The starting design is a nanobody against a CENP-V/GFA domain-containing protein from Pseudomonadota.

Target sequence: MTVMLTGQCQCGAIRYTVQGDPAYSALCHCGDCRASAGAPMVGWALFPEDKLIISGEPVSYRSSENAIRQFCGTCGTGLFYRNPVVFPGGIDLQTATLDDQDAIPPQAHIQWAEAAPWVKAIQDLPRFDRYPEAP

Starting nanobody: QWQLVESGGGLVQAGGSLRLSCTASGFAISILHMGWYRQTAGNEREWVAFIFINDDPTYADSVKGRFTISRDNAKNTVYLQMNSLKPEDTAVYYCAATPMHFENMELYWGQGTPVTVSS

In silico complex, binder last:
């Protein structure tokens, strides 16, 4: 009973398939993830590298000595994180790039100490199904 | 205070087997990824085997089919079963723990256990 999931960048130049369950799924709030994605948090799911097949050629950015972040060079979509020293044989994918957004819901927040203070109260903001209605 | 203590190293003839153990104290291994690394004199430590928090294992190509990583969360212990040993496997073997966060992660290391494989 093997689950096969797919994902892609915004423009479709980078596509992937992944097999099986992730080792974890989490929302990361660290400053480096926020800066890398231009977003208040980033969803990650960690898989063994041999469970992931990538089509297309992501661009690599070495964000630290051993950390490698990969993104689409055409549209800028962040896709993967690798660290061959810390997560040897593993790859993180950005869960927002999955074709089925509900396939791998996060199980936890990590780096919560670095979350923007307003994120901790995000559920208190008004919610509009589309845009606010005119009075 | 946390510790990782490796044991089970020693001298073995080529073709033989050893089982390494790494026992953790001060933290639970059930919430971490765990790994085995090895180092020869004058070289960087190299990854050998890694077990994710969900018990999925992964191995360096040089040891696939010969080595098996496993863990026993009740004993707070990670194992490396090393079969069909070769002289090239001679090294100091280190147990390591990896926390679940991204940038600037540091591995938490044991003190190492030496393994010598004689021809």
């Amino acid at each position: 009973m093997t689950v096969m999931l797919t994902g892609q960048c915004q423009c479709g130049a980078i596509r992937y398939t992944v097999q099986g369950d992730p080792a974890y799924s989490a929302l990361c709030h660290c400053g480096d993830c926020r800066a890398s994605a231009g977003a208040p948090m980033v969803g990650w799911a960690l898989f063994p590298e041999d469970k992931l097949i990538i089509s297309g050629e992501p661009v690599s950015y070495r964000s630290s000595e051993n950390a490698i972040r990969q993104f689409c060079g055409t549209c800028g979509t962040g896709l993967f994180y690798r660290n061959p020293v810390v997560f040897p044989g593993g790859i993180d994918l950005q869960t927002a790039t999955l074709d089925d957004q509900d396939a791998i819901p996060p199980q936890a927040h990590i780096q919560w100490a670095e979350a923007a203070p307003w994120v901790k109260a995000i559920q208190d903001l008004p919610r509009f199904d589309r845009y606010p209605e005119a009075p | 205070q946390w510790q990782l203590v490796e044991s089970g190293g020693g001298l073995v003839q080529a073709g033989g087997s050893l089982r390494l153990s790494c026992t953790a104290s001060g933290f639970a291994i059930s919430i971490l990824h765990m790994g085995w690394y090895r180092q020869t004199a004058g070289n960087e430590r190299e990854w050998v085997a890694f077990i994710f928090i969900n018990d999925d294992p992964t191995y360096a190509d040089s040891v696939k089919g010969r080595f098996t990583i496993s863990r026993d969360n009740a004993k707070n212990t990670v194992y490396l079963q090393m079969n069909s040993l070769k002289p090239e496997d001679t090294a100091v073997y280190y147990c390591a723990a990896t926390p679940m966060h991204f940038e600037n992660m540091e591995l938490y290391w044991g003190q190492g256990t030496p393994v010598t494989v004689s021809s």

All structures and effects on binding here are computed, with none measured. Residues are numbered sequentially along each chain, without an antibody numbering scheme.

The nanobody's H33, Y37, W47, F50 and T98 gather around the largely hydrophobic target loop from V85 to G89. In CDR2, F52 lies against target A23, L46, P48 and G90. CDR3 extends further, placing H101 at target Q111, F102 against target W44 and Y81, and E103 beside target S63, S64 and R69. Each mutant is compared with the parent sequence, meaning the best design so far.

## F102I in the starting design

Problem: What does F102I, replacing an aromatic ring in CDR3, do?

Solution: Predicted binding is about the same, and the parent sequence stays. Isoleucine gives up the ring's contacts with target C33, W44, Y81, F87 and D92 but keeps the backbone hydrogen bond to Y81, suggesting that the backbone matters more here.

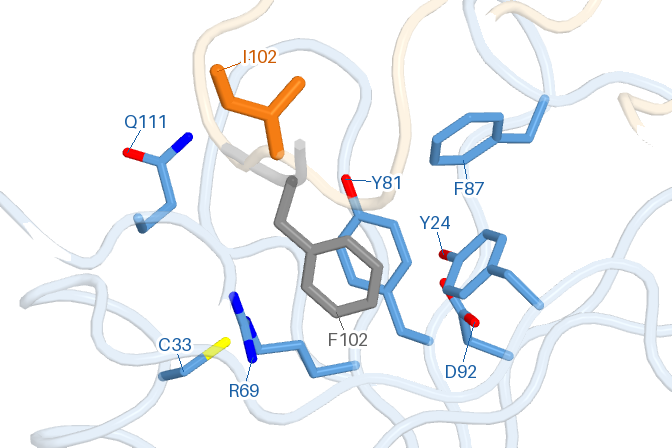
F102I near target Y81 and F87, with the old side chain gray, the new one orange and target residues blue. The close-ups each come from a single predicted structure, whose polar contacts are dashed; the description keeps to bonds found in a majority of the models.

## H33K

Problem: How does H33K in CDR1 fare?

Solution: It is predicted to weaken binding and is dropped. Histidine rests against target Y24 and F87, whereas the mutant cannot be placed reliably. A positive charge may suit these aromatic neighbours poorly.

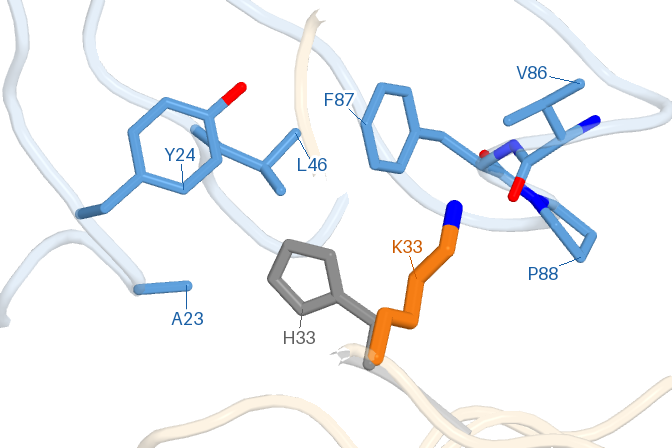
H33K laid onto the earlier design's pose, near target Y24, L46 and F87.

## F102W

Problem: What happens with the larger CDR3 ring of F102W?

Solution: Binding is predicted to stay essentially unchanged, so F102 remains. Tryptophan trades the old packing for contact with target Q111. As with isoleucine, the backbone hydrogen bond to target Y81 survives.

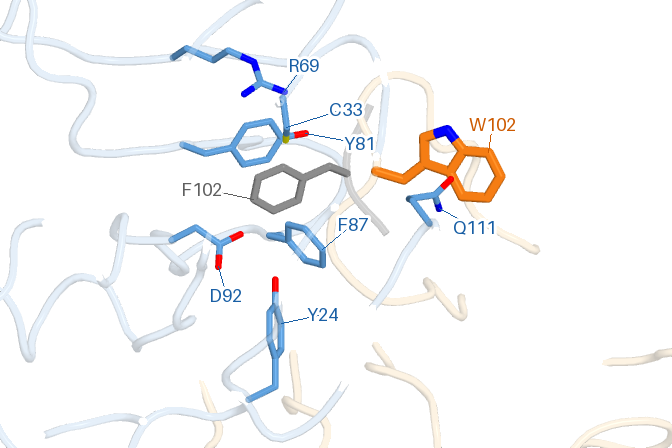
F102W with target Y81, F87 and Q111.

## H33Q+T58V+M105F

Problem: What comes of H33Q+T58V+M105F, one change in each CDR?

Solution: The combination is predicted to strengthen binding greatly and becomes the parent sequence. Residue 33 moves from target Y24 and F87 to L46. F105 settles against target V86, which methionine only grazes, while V58 sits more loosely by target G89 than threonine does. Nanobody H101 also gains a backbone hydrogen bond to target Y24. Better cover of hydrophobic surface may help, but no single change can be credited.

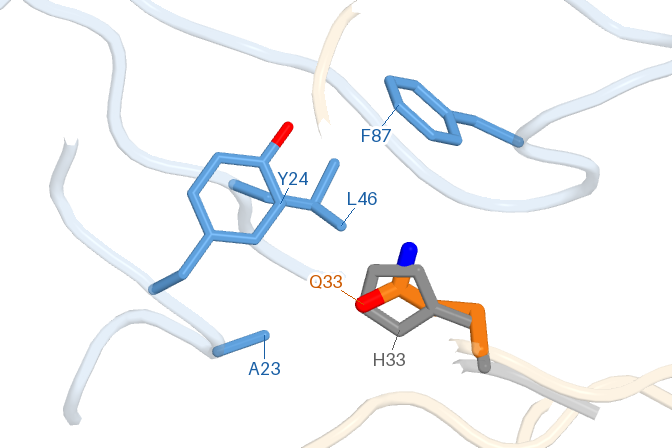
H33Q with target A23, Y24, L46 and F87.

## E103W

Problem: How does CDR3 respond to E103W, an aromatic in place of an acid?

Solution: Predicted binding weakens sharply, and E103 stays. Glutamate forms a salt bridge with target R69 and hydrogen bonds with S63 and S64, despite the nearby negative charge of target D32. The mutant has no dependable pose, plausibly because a bulky, neutral ring cannot replace that network.

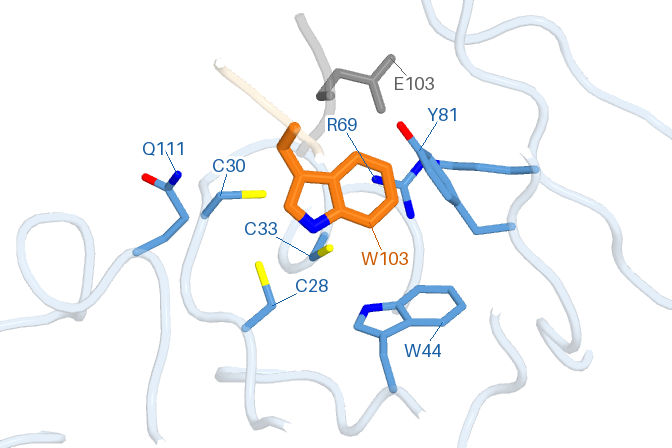
E103W with target C33, W44, R69 and Y81.

## M100W

Problem: What is the effect of M100W in CDR3?

Solution: This change is predicted to strengthen binding and is carried forward. Tryptophan keeps methionine's contacts with target Y24 and I110 and adds A26, so its broad ring probably covers this patch better. Next door, H101 gains packing against target Y24 and a hydrogen bond to target W44.

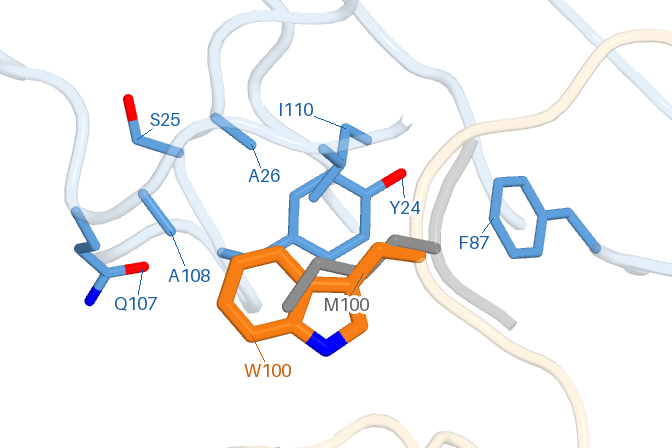
M100W with target Y24, A26 and I110.

## F50I+W100M+N104D

Problem: What does F50I+W100M+N104D do across CDR2 and CDR3?

Solution: Much weaker binding is predicted, with no trustworthy pose, and the parent sequence stands. The mutant removes the F50 ring from target V86, F87 and P88, undoes the tryptophan that reaches target A26, and adds a charge near target S64. The reversal probably contributes, but the effects cannot be separated.

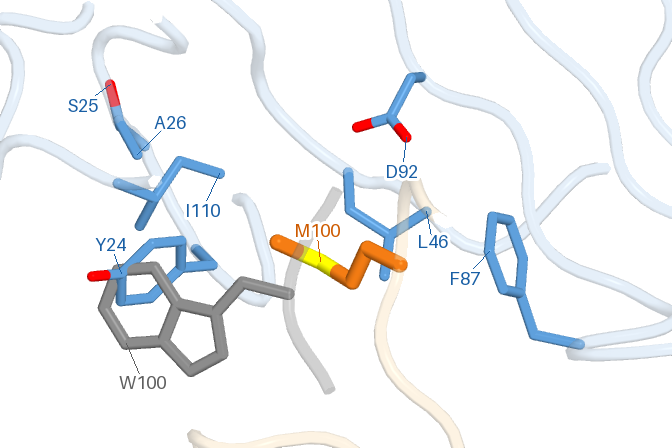
W100M with target Y24, A26 and I110.

## E106I

Problem: What follows when E106I makes a CDR3 position hydrophobic?

Solution: The change is predicted to weaken binding severely and is discarded. E106 has no lasting contact with the target, yet the mutant cannot be positioned with confidence. The contacts do not explain this result.

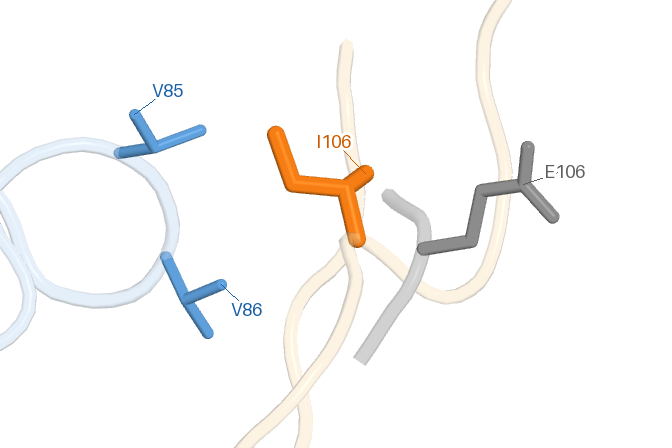
E106I with target V85 and V86.

## I53L+F102Y+E103M

Problem: How does I53L+F102Y+E103M, in CDR2 and CDR3, compare?

Solution: Binding is predicted to weaken greatly, so none of these changes is kept. In the parent sequence, I53 touches target Y24, and F102 lies against target Y81, N83, V86 and F87. The mutant's placement is uncertain. Losing the E103 salt bridge and side-chain hydrogen bonds is a likely cause, given E103W, though the other changes may contribute.

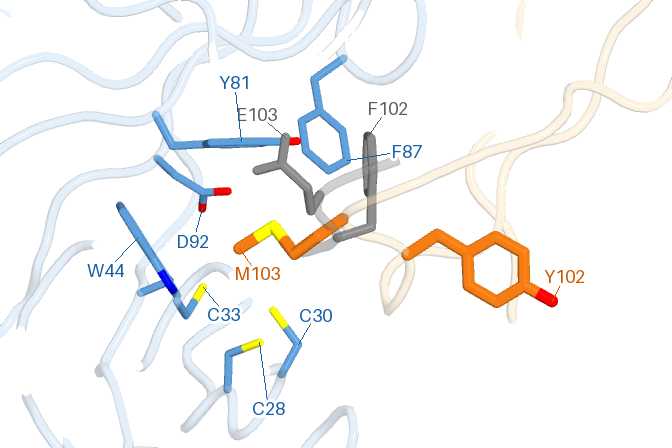
F102Y+E103M with target W44, Y81 and F87.

## H101F

Problem: What does exchanging one CDR3 ring for another, H101F, do?

Solution: It is predicted to weaken binding by a wide margin, and H101 stays. Histidine nestles among target Y24, C28, C33, W44 and Y81, hydrogen bonding to W44 and D92. Phenylalanine contacts only target I110, and nanobody Q33 loses target L46. The larger, nonpolar ring appears not to fit this pocket.

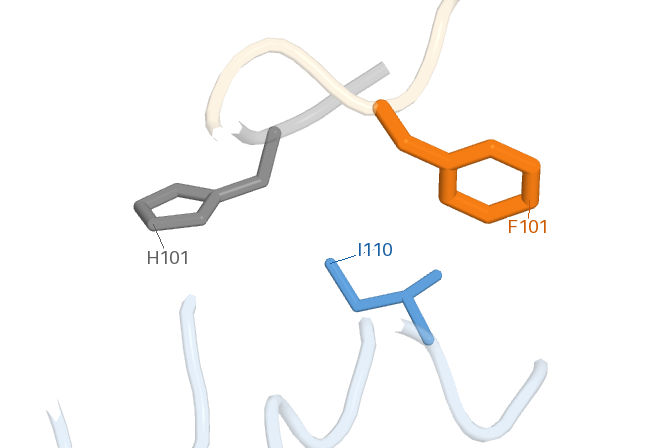
H101F beside target I110, with the old binder laid onto the new pose.

## I53D+T98S+N104D

Problem: What results from I53D+T98S+N104D in CDR2 and CDR3?

Solution: Predicted binding is far weaker, and the mutant is set aside. Residue 53 shifts from target Y24 to A23. S98 keeps the hydrogen bond to the target V86 backbone but, lacking threonine's methyl group, loses F87. Residue 104 still only skims target S64. Reduced packing and added negative charge are both possible causes.

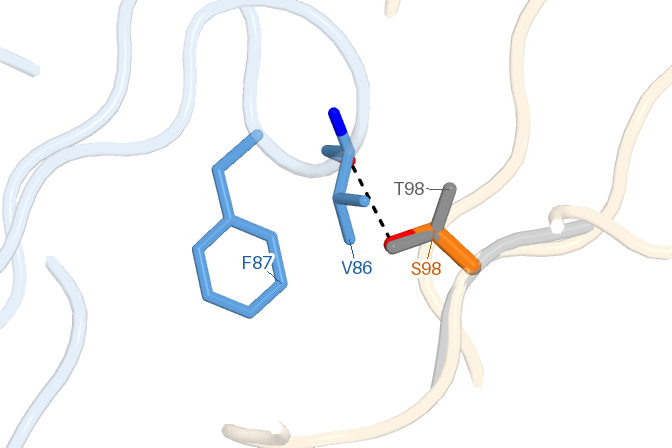
T98S with target V86 and F87.

## F50V+I53P+F105L

Problem: How do the CDR2 and CDR3 changes F50V+I53P+F105L fare?

Solution: Together they are predicted to weaken binding heavily and are not retained. Beforehand, F50 covers target V86, F87 and P88, I53 meets target Y24, and F105 brushes target V86. Afterwards, no reliable pose emerges. Smaller side chains may leave the target loop uncovered, and proline may distort CDR2.

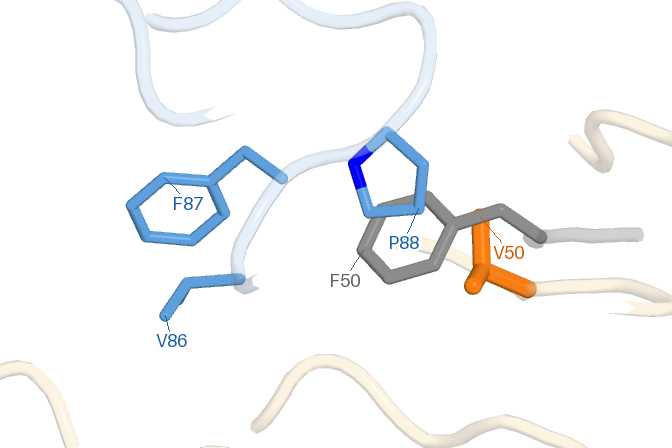
F50V with target V86, F87 and P88.

## F102I alongside W100

Problem: What does F102I do in the current parent sequence?

Solution: Again predicted binding hardly moves, and F102 stays. Isoleucine keeps contact with target V86 and the backbone hydrogen bond to Y81, while losing packing against Y81, N83 and F87. The ring still seems dispensable.

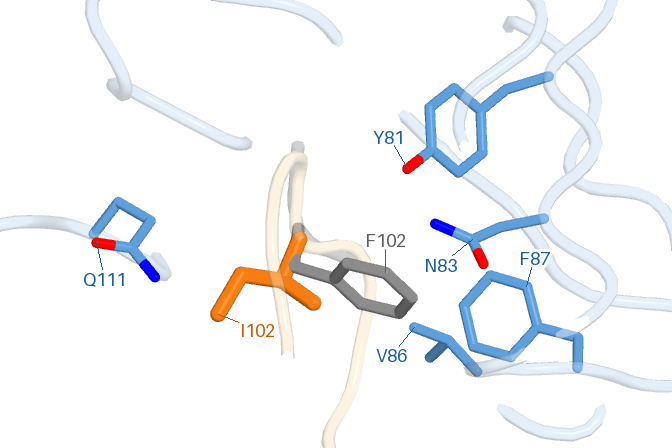
F102I with target Y81, N83, V86 and F87.

## D56N+H101M+F102I

Problem: What happens with D56N+H101M+F102I, spanning CDR2 and CDR3?

Solution: No clear difference in binding is predicted, so the parent sequence holds. M101 loses histidine's side-chain hydrogen bonds but still touches target W44 and Y81 and keeps its backbone bond to Y24. I102 keeps its backbone bond to target Y81, and N56 loosens from target P48. Flexible methionine may fit where phenylalanine cannot, although new hydrogen bonds from nanobody N54 and N104 could be compensating.

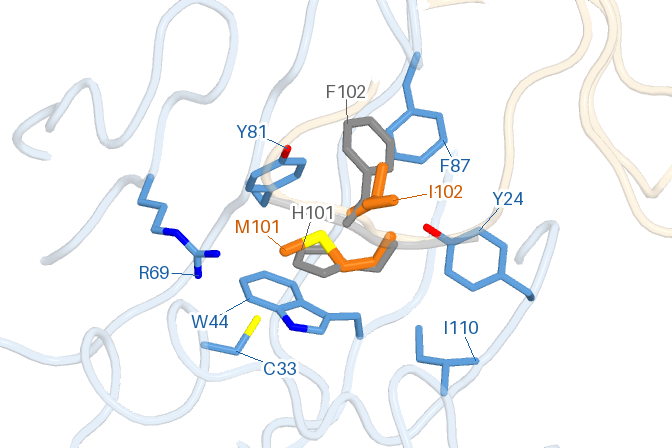
H101M+F102I with target Y24, W44 and Y81.

## H101T

Problem: How does H101T, a small polar replacement in CDR3, behave?

Solution: Threonine is predicted to weaken binding drastically and is rejected. It loses histidine's pocket contacts and only grazes target V86, F87 and Q111, while nanobody F102 moves against target C28 and W44. Threonine is probably too short to fill the site.

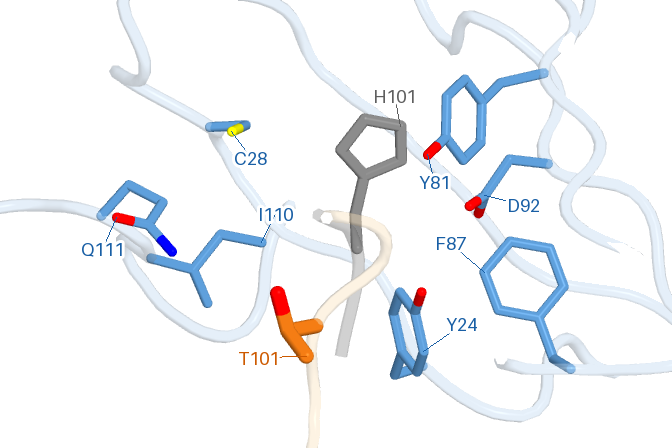
H101T with target Y24, Y81, F87 and D92.

## P57T

Problem: What does P57T, replacing a CDR2 proline, do?

Solution: Stronger binding is predicted, and this mutant becomes the parent sequence. Neither residue makes steady contact with the target, but nearby F52 gains packing against target F47. The effect may be indirect, with a freer backbone letting CDR2 settle.

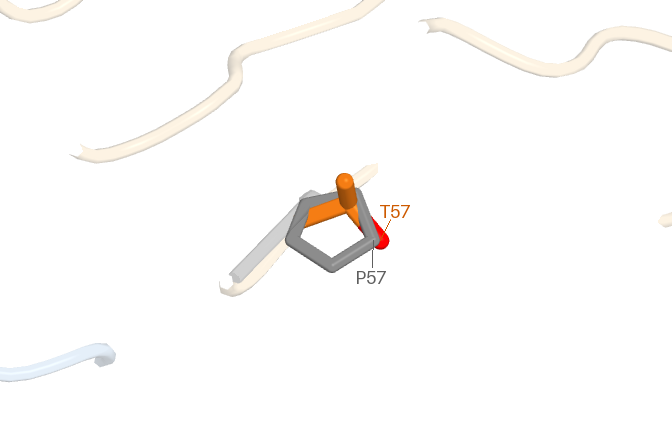
P57T, with no target residue close enough to be drawn.

## L32I+E106I+L107P

Problem: What comes of L32I+E106I+L107P in CDR1 and CDR3?

Solution: The set is predicted to weaken binding greatly and is dropped. Nanobody residues 32 and 106 have no stable target contact before or after. P107 keeps target V85 but loses V86, and H101 loses its hydrogen bond to target W44. E106I, damaging alone, probably contributes.

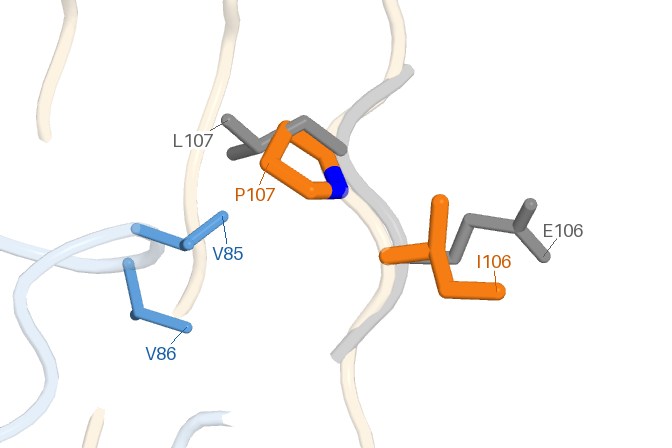
E106I+L107P with target V85 and V86.

## L32I+P99V+L107P

Problem: How does L32I+P99V+L107P, in the same loops, compare?

Solution: It is predicted to weaken binding, leaving the parent sequence in place. I32 stays off the target, and V99, like proline, makes only glancing contact around target F87. P107 again loses target V86, and H101 its bond to target W44. The milder loss fits a cost from E106I in the previous mutant, though P99V also differs.

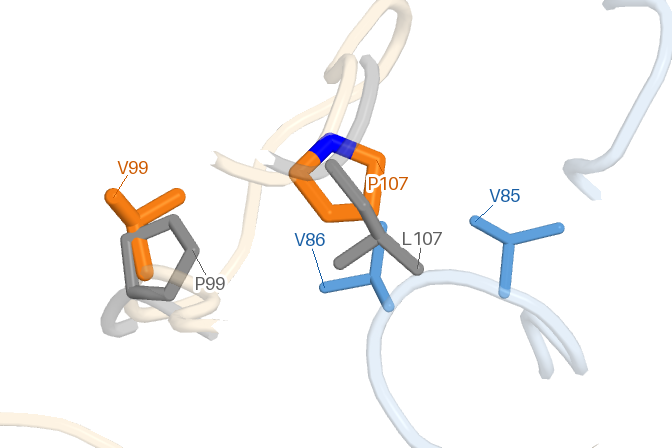
P99V+L107P with target V85 and V86.

## What the predictions favor

The best design carries H33Q+P57T+T58V+M100W+M105F. It has a confidently modelled interface and is predicted to bind far more strongly than the starting design.

Final nanobody: QWQLVESGGGLVQAGGSLRLSCTASGFAISILQMGWYRQTAGNEREWVAFIFINDDTVYADSVKGRFTISRDNAKNTVYLQMNSLKPEDTAVYYCAATPWHFENFELYWGQGTPVTVSS

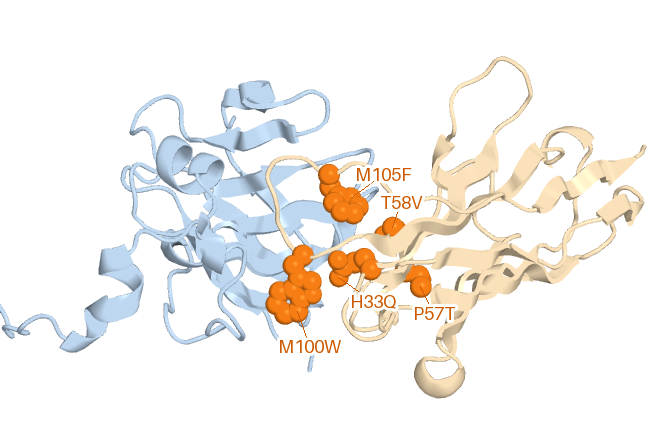
The whole final complex, with the target pale blue, the binder pale orange and side chains that differ from the start as orange spheres.

The predictions favor hydrophobic cover for the target's V85 to G89 loop, supplied by nanobody W47, F50, T98, F105 and L107, with F52 on the neighbouring strands. They also favor a broad aromatic at position 100, against target Y24, A26 and I110, and threonine over proline at 57. Q33, V58 and F105 are supported only as a group.

In CDR3, position 101 appears to need a side chain that fits against target W44 and Y81: histidine, or perhaps methionine. Position 103 favors glutamate for target R69, S63 and S64. Position 102 accepts phenylalanine, isoleucine or tryptophan, each preserving the backbone bond to target Y81.

The changes to avoid are H33K, H101F, H101T, E103W and E106I, even though E106 has no steady target contact. Combinations that shrink F50, replace I53 or put proline at 107 are also predicted to weaken binding, although none of those changes is tested alone.